Mutating an antibody Fv against a bacterial peroxiredoxin

The surface covered by this antibody was a patchwork of loops and neighbouring helices, where exposed prolines and glycines lay among charged side chains. It belonged to a bacterial thioredoxin-dependent peroxiredoxin, an enzyme that reduces peroxides. All structures and binding outcomes here were computed, and none was measured.

Target sequence: MRAETGKQAPDFTLQNQDGKQVSLSDYKGQNVVLYFYPKDMTPGCTNEACDFRDNKEKFSDLDAVIIGISPDPVESHQKFIDKHELPFMLLADENHKIAEDYGVWNDGIERSTFIIDKEGNLQKEFRKVKVEGHVEEALEYLRKAS

Starting Fv: VH: QVQLQESGPGLVKPSETLSLTCTVSGFSYTIYYDHWVRQAPGKGLEWLGVIDFEGLPEYNTPFTSRLTISVDTSKNQFSLKLSSVTAADTAVYYCAREDHTDEIHWGQGTLVTVSS VL: EIVLTQSPDFQSVTPKEKVTITCRASQSVFNFLHWYQQKPDQSPKLLIKHATELLSGIPSRFSGSGSGTDFTLTINSLEAEDAATYYCQQSFTIPWTFGQGTKLEIK

Modelled complex:
Amino acid sequence: MRAETGKQAPDFTLQNQDGKQVSLSDYKGQNVVLYFYPKDMTPGCTNEACDFRDNKEKFSDLDAVIIGISPDPVESHQKFIDKHELPFMLLADENHKIAEDYGVWNDGIERSTFIIDKEGNLQKEFRKVKVEGHVEEALEYLRKAS
Amino acid sequence: QVQLQESGPGLVKPSETLSLTCTVSGFSYTIYYDHWVRQAPGKGLEWLGVIDFEGLPEYNTPFTSRLTISVDTSKNQFSLKLSSVTAADTAVYYCAREDHTDEIHWGQGTLVTVSS
Amino acid sequence: EIVLTQSPDFQSVTPKEKVTITCRASQSVFNFLHWYQQKPDQSPKLLIKHATELLSGIPSRFSGSGSGTDFTLTINSLEAEDAATYYCQQSFTIPWTFGQGTKLEIK
């Protein structure tokens, strides 16, 4: 299944930072900000995660959960969360299959963010994202869509 | 084959700026992380900083006020500028590129001497 | 930052003997631990990537083992040309850090 705006977002089941299985479909009833990033602990990825962290309350006010996804393993995600006090989950896509389903794998993750509505439908695709200003860009989209 | 080559002046006067360029060939990936590492004579290896493919840098704490790393993706080059150098900055400087598979490709190193 | 501690700092070794060098990380680096050989007046040469993966062109007498915090470089039958300083390096997180080095000399 390929991610396309206006259609059901591709479902998945991946382990979070605690090794627990999480499916996208578990979040029907909430807006989901699903973001893909290349690698834990690197400069851009740290800046992006911290920007999401620093604005988490604003996303919550819009009834939106933040979910990050990268090819890093569960234990790496746990350390990244602990180091930067990230208040949202990170999912381990070690074989990059979910990145392929969302069309963001090109010899590594192309930084991308997907806005998925409460029915599980993909509402907005941000592809080849630049970190600076992106979190506010995502917030602005959610405000207009509500 | 991926190859990295450091270039720049081998002699820099105290208080001036050390400037090096790393040229990368044989590399086709779009996601990478470019590092600078140095080794003072008779000493161990010291990581200086990194810049990612998006131009976002991170510097080792002792160097945050003096170090600038930049990347030019169109030329497949990245560079280092270290300001206000002293004799303590005399070292062999290495560039390295980390790819999306976590493989690290190293340059041969270039000696930079800081002397009056 | 993650501190890498090598043991021993120095070892004088008879040819043909087995040599073991250890590297202990202050916290887990998973398998993002690499071993380098550096001969006098030369660049560090990568021997083993990701704890256990021997690079093409490196003699099979070299091997690496370990994961997490405890890593070992082994030279099963030392050759005279192996006299060098050996470093471990972690790439799990920035800043990258290096062990202090282990100098091997021939008896």

HC and LC mark the antibody's heavy and light chains, and residues without either prefix belong to the target. Numbering runs sequentially along each chain and follows no antibody scheme.

In the starting model, HC Y29, HC I31 and HC H100 lay along the target loop from W105 to I109. HC Y33, HC V50, HC D52, LC T93 and LC I94 gathered around the stretch from M41 to G44. Salt bridges joined HC E54 to R111, and both HC E98 and HC D102 to K39. Each design added a mutation to the incumbent, meaning the best design up to that point, and was ranked against it.

1. With LC F30S, in CDR-L1, the antibody ended up binding better in the prediction. The phenylalanine had rested against E75 and K79, whereas the serine only grazed P73 and E75. Elsewhere, HC D52 gained packing against P43, and LC F32 against P73. A small polar side chain may have suited this charged patch better than a ring, or it may have let the rest of the Fv settle closer. This design became the incumbent.

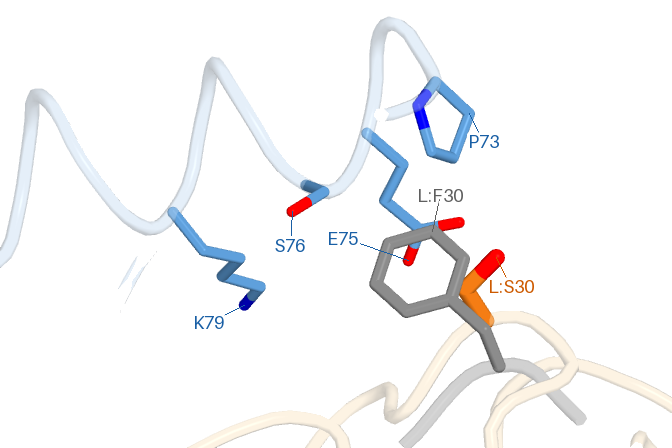
LC F30S beside P73, E75, S76 and K79, with the old side chain in gray, the new one in orange and target residues in blue. Only one of the repeated predictions is pictured each time, with dashes for its possible hydrogen bonds; the description keeps to bonds found in a majority of the models.

2. HC Y33R, in CDR-H1, was predicted to reduce affinity sharply compared with the incumbent. The tyrosine had packed against T42, and with arginine there the complex could not be modelled reliably. One plausible reading is that the mutation removed a useful ring while adding positive charge near K39, a lysine the antibody engaged through acidic residues. The tyrosine stayed.

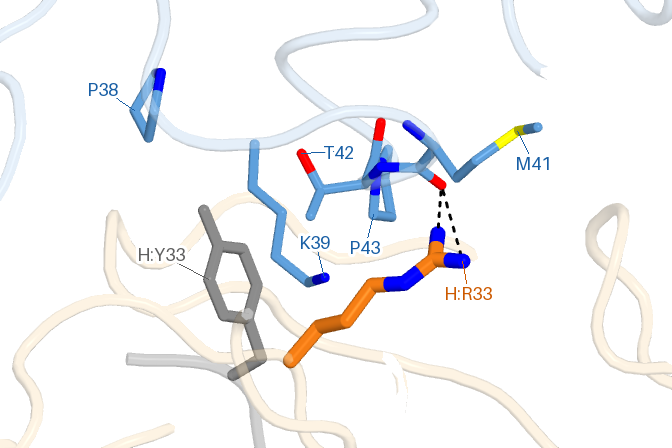
HC Y33R with target residues P38, K39, M41, T42 and P43.

3. The LC F32L design, which altered CDR-L1 of the incumbent, came out neither stronger nor weaker in predicted binding. The ring had touched P73, while the leucine found no lasting partner on the target. HC H100 picked up packing against W105, a contact also seen in the starting model. Either that made up for the loss or the P73 contact had been worth little. The mutation was not kept.

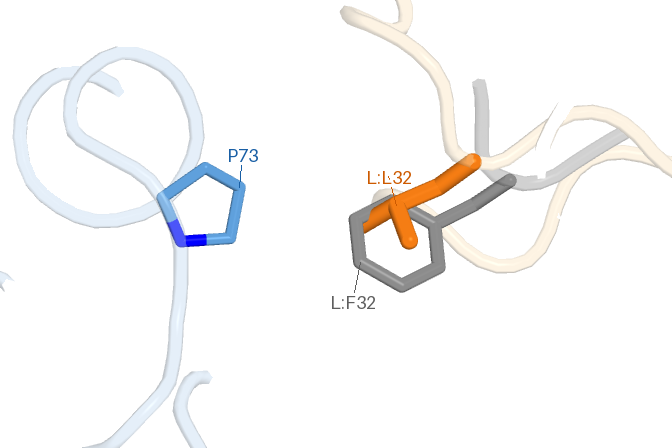
LC F32L next to target residue P73.

4. In silico, HC F53L in CDR-H2 lowered affinity by a wide margin. The phenylalanine had lain against P38, and the leucine design had no dependable placement on the target. Aromatic faces often stack well on proline rings, and a branched aliphatic side chain probably could not reproduce that fit. The same swap beside a proline had been tolerated at LC position 32, so the residue pairing alone did not tell how much a contact mattered. The incumbent stood.

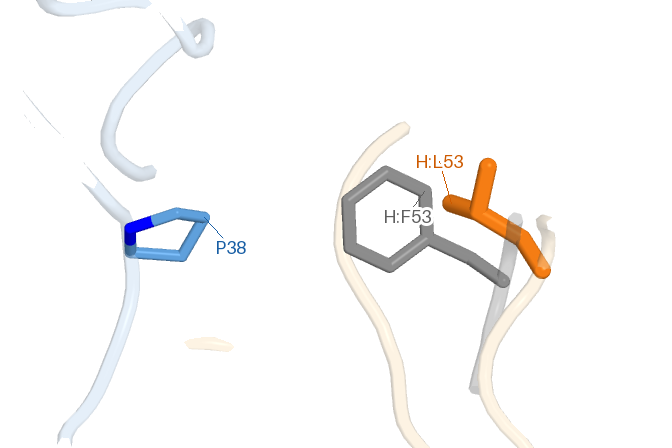
HC F53L next to target residue P38.

5. With HC I31V in place in CDR-H1, modelled binding was about the same as for the incumbent. Isoleucine had covered G108 and I109, while valine, one carbon smaller, reached only G108. HC H100 again gained packing against W105. The position apparently tolerated a little trimming, but with no advantage to show for it, the isoleucine was retained.

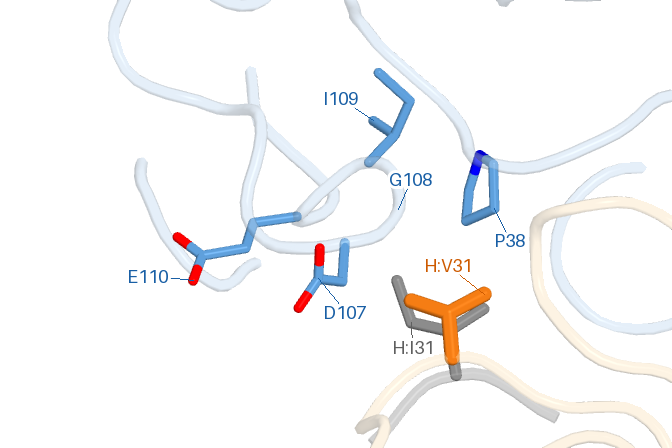
HC I31V with P38 and the target loop from D107 to E110.

6. I'd call HC I31Y a heavy loser for predicted binding. Where isoleucine had touched G108 and I109, tyrosine spread across D107, G108, I109 and E110 and hydrogen bonded to the E110 backbone. Meanwhile, HC D52 lost its packing against P43. My inference is that the larger side chain could be accommodated only by disturbing the fit elsewhere, so the extra local contacts were a poor guide to the interface as a whole. The mutation was dropped.

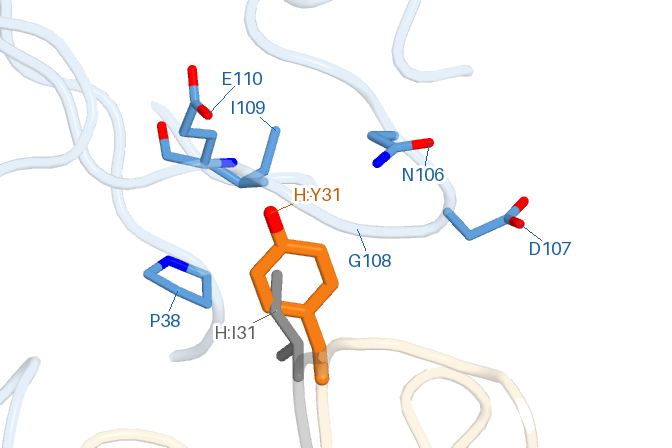
HC I31Y with P38 and the target loop from N106 to E110.

7. As for HC E54N, in CDR-H2, the antibody ended up with far worse computed binding. The glutamate had formed a salt bridge with R111, and the asparagine design gave no trustworthy bound structure. Asparagine can still hydrogen bond, but it is shorter and uncharged, which suggested that polarity alone was not enough opposite this arginine. The glutamate was kept.

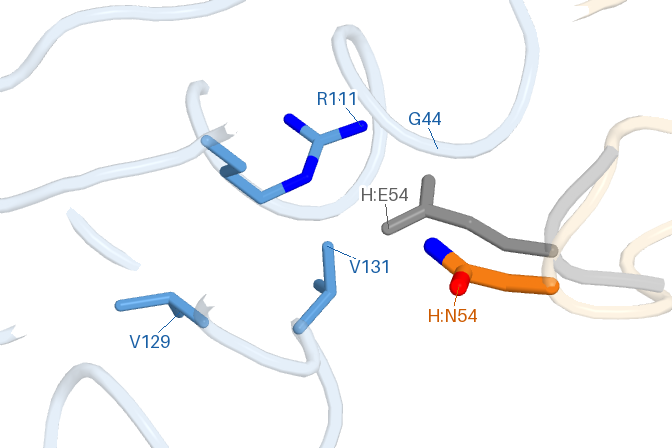
HC E54N, laid onto the incumbent's pose, with G44, R111, V129 and V131.

8. Compared with the incumbent, HC I31R was predicted to weaken affinity greatly. The isoleucine's packing against G108 and I109 gave way to a hydrogen bond from arginine to the I109 backbone. New contacts from HC L56 to G44 and from HC E58 to P43 did not rescue the design. Taken with the valine and tyrosine results, this pointed to a CDR-H1 site suited to a compact aliphatic side chain. The incumbent was unchanged.

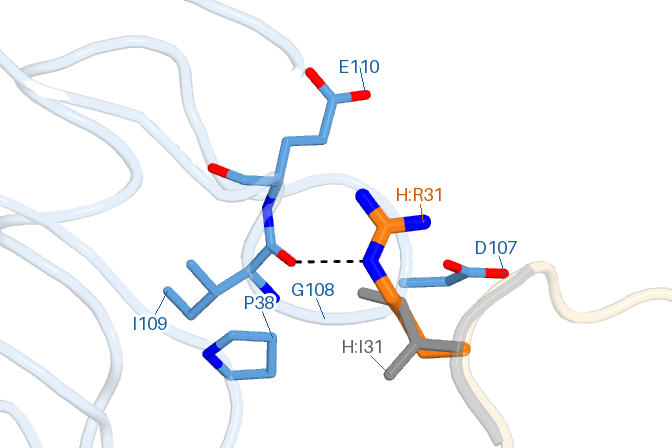
HC I31R with target residues P38, D107, G108, I109 and E110.

9. The HC E54W design was built from the incumbent and was by far the weaker binder in the calculation. Tryptophan removed the carboxylate that had paired with R111, and the antibody's position on the target became too uncertain to assign new contacts. An indole can stack against arginine, but nothing suggested that it compensated here. Since both a small amide and a large aromatic fared badly, the missing charge was the simplest shared explanation. The design was set aside.

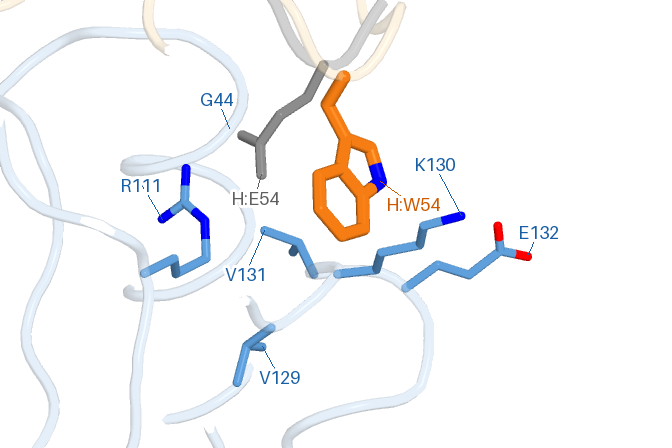
HC E54W, superimposed on the incumbent's pose, with G44, R111 and the stretch from V129 to E132.

10. In silico, HC L56V in CDR-H2 left affinity essentially unaltered. Leucine had leaned on P43, and valine touched both P43 and G44. Both offered a modest nonpolar surface to the start of this target helix, and the added glycine contact seemed to count for little. The leucine remained in the incumbent.

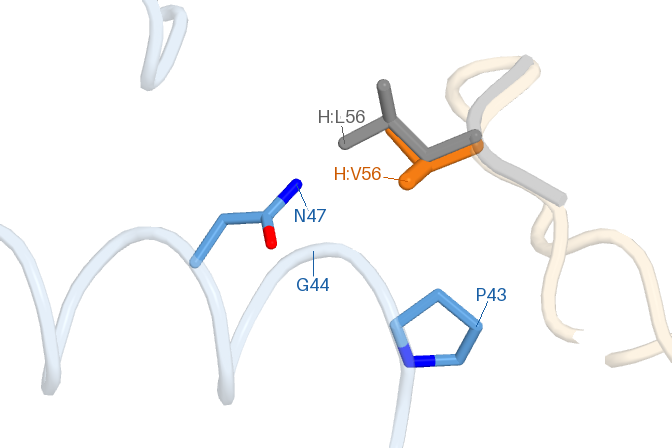
HC L56V with target residues P43, G44 and N47.

11. With HC L56F in place, predicted binding was much stronger than for the incumbent. Phenylalanine kept the leucine's contact with P43 and extended it to G44 and V131. Glycine leaves its backbone open to a flat ring, while proline and valine offer nonpolar carbon. Because valine at this position had touched G44 without benefit, the likelier sources of the gain were the broad aromatic face and its reach to V131. This design, carrying LC F30S and HC L56F, became the incumbent.

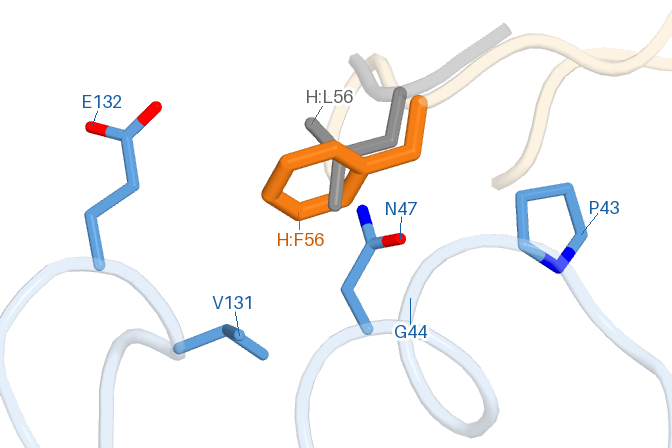
HC L56F with target residues P43, G44, N47, V131 and E132.

12. I'd call HC P57T, the next position along CDR-H2, neutral for predicted binding. Proline and threonine each merely brushed P43, although the neighbouring HC F56 gained contact with N47 after the mutation. The loop apparently did not depend on proline's rigidity at this peripheral spot. The mutation was not carried forward.

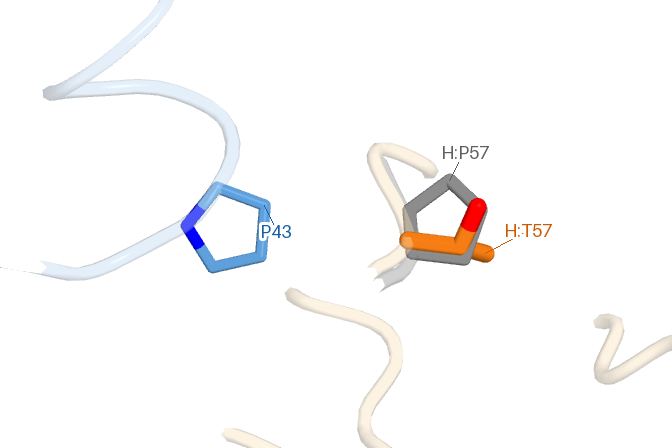
HC P57T next to target residue P43.

13. As for HC F56G, the antibody ended up binding far worse in the model. The ring that had spanned P43, G44 and V131 was gone, and no convincing bound arrangement emerged. Glycine both removes the side chain and loosens the backbone, so either effect could have contributed. The result fitted the idea that this position rewarded nonpolar coverage, with leucine and valine supplying some and phenylalanine more. The phenylalanine stayed.

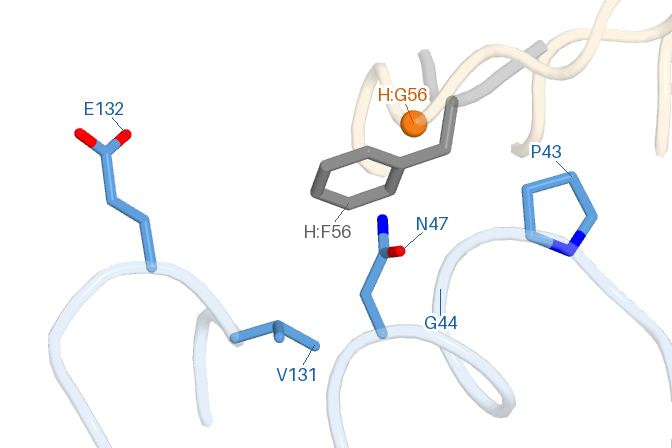
HC F56G with target residues P43, G44, N47, V131 and E132.

14. LC F92H, in CDR-L3, was predicted to cut affinity severely relative to the incumbent. Phenylalanine had lain along a target helix, against E75, S76 and K79. Histidine held on to K79 alone, and a hydrogen bond from LC Q27 to K79 also disappeared. Glutamate and lysine have hydrocarbon stems beneath their charged tips, and the smaller, more polar ring probably covered those less well. The mutation was rejected.

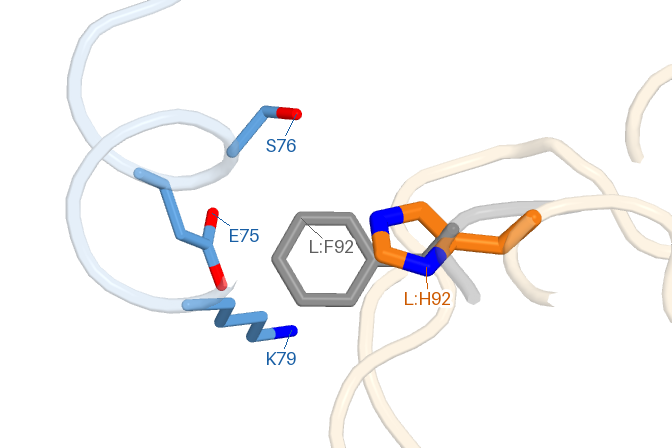
LC F92H with target residues E75, S76 and K79.

15. The LC T93D design, which altered CDR-L3 of the incumbent, was by far the stronger binder as computed. Threonine had made only glancing contact with M41 and K83. Aspartate packed against M41, K79 and K83 and formed salt bridges with both lysines, while LC F32 gained contact with S76. The lysines sat about a helical turn apart on the same face, so a carboxylate within reach of both offered a likely explanation for the gain. This design became the incumbent.

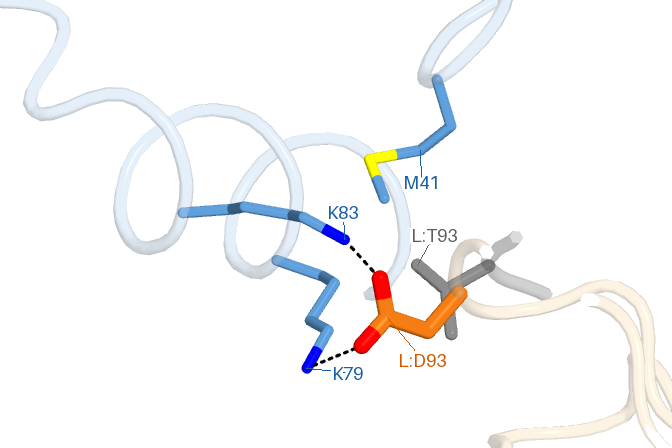
LC T93D with target residues M41, K79 and K83.

The best design overall combined LC F30S, HC L56F and LC T93D. Its predicted binding was far better than that of the starting Fv, and its interface was modelled with confidence.

Final Fv: VH: QVQLQESGPGLVKPSETLSLTCTVSGFSYTIYYDHWVRQAPGKGLEWLGVIDFEGFPEYNTPFTSRLTISVDTSKNQFSLKLSSVTAADTAVYYCAREDHTDEIHWGQGTLVTVSS VL: EIVLTQSPDFQSVTPKEKVTITCRASQSVSNFLHWYQQKPDQSPKLLIKHATELLSGIPSRFSGSGSGTDFTLTINSLEAEDAATYYCQQSFDIPWTFGQGTKLEIK

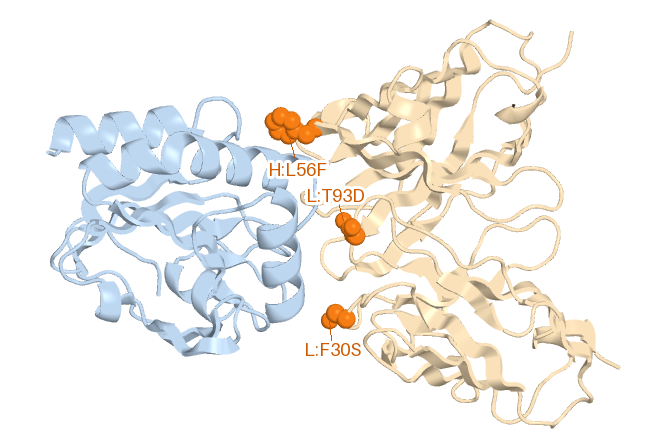
The whole final complex, with the target in pale blue, the antibody in pale orange and the side chains that differ from the start as orange spheres.

Against this target, the predictions favored acidic side chains opposite the basic ones: HC E54 at R111, and LC D93 at K79 and K83. HC E98 and HC D102 paired with K39 in both the starting and final models, although no mutation tested them.

They also favored aromatic rings at particular sites: HC Y33 against K39 and T42, HC F53 near P38, HC F56 across P43, G44 and V131, and LC F92 along E75 and K79. Smaller residues did better elsewhere, with isoleucine or valine at HC position 31 beside G108, and serine at LC position 30 beside E75. LC position 32 and HC position 57 each tolerated the one alternative tried.

The changes to avoid, by these predictions, were removing the charge at HC position 54, putting a bulky or long residue at HC position 31, placing arginine at HC position 33, and giving up the phenylalanine at HC position 53, HC position 56 or LC position 92.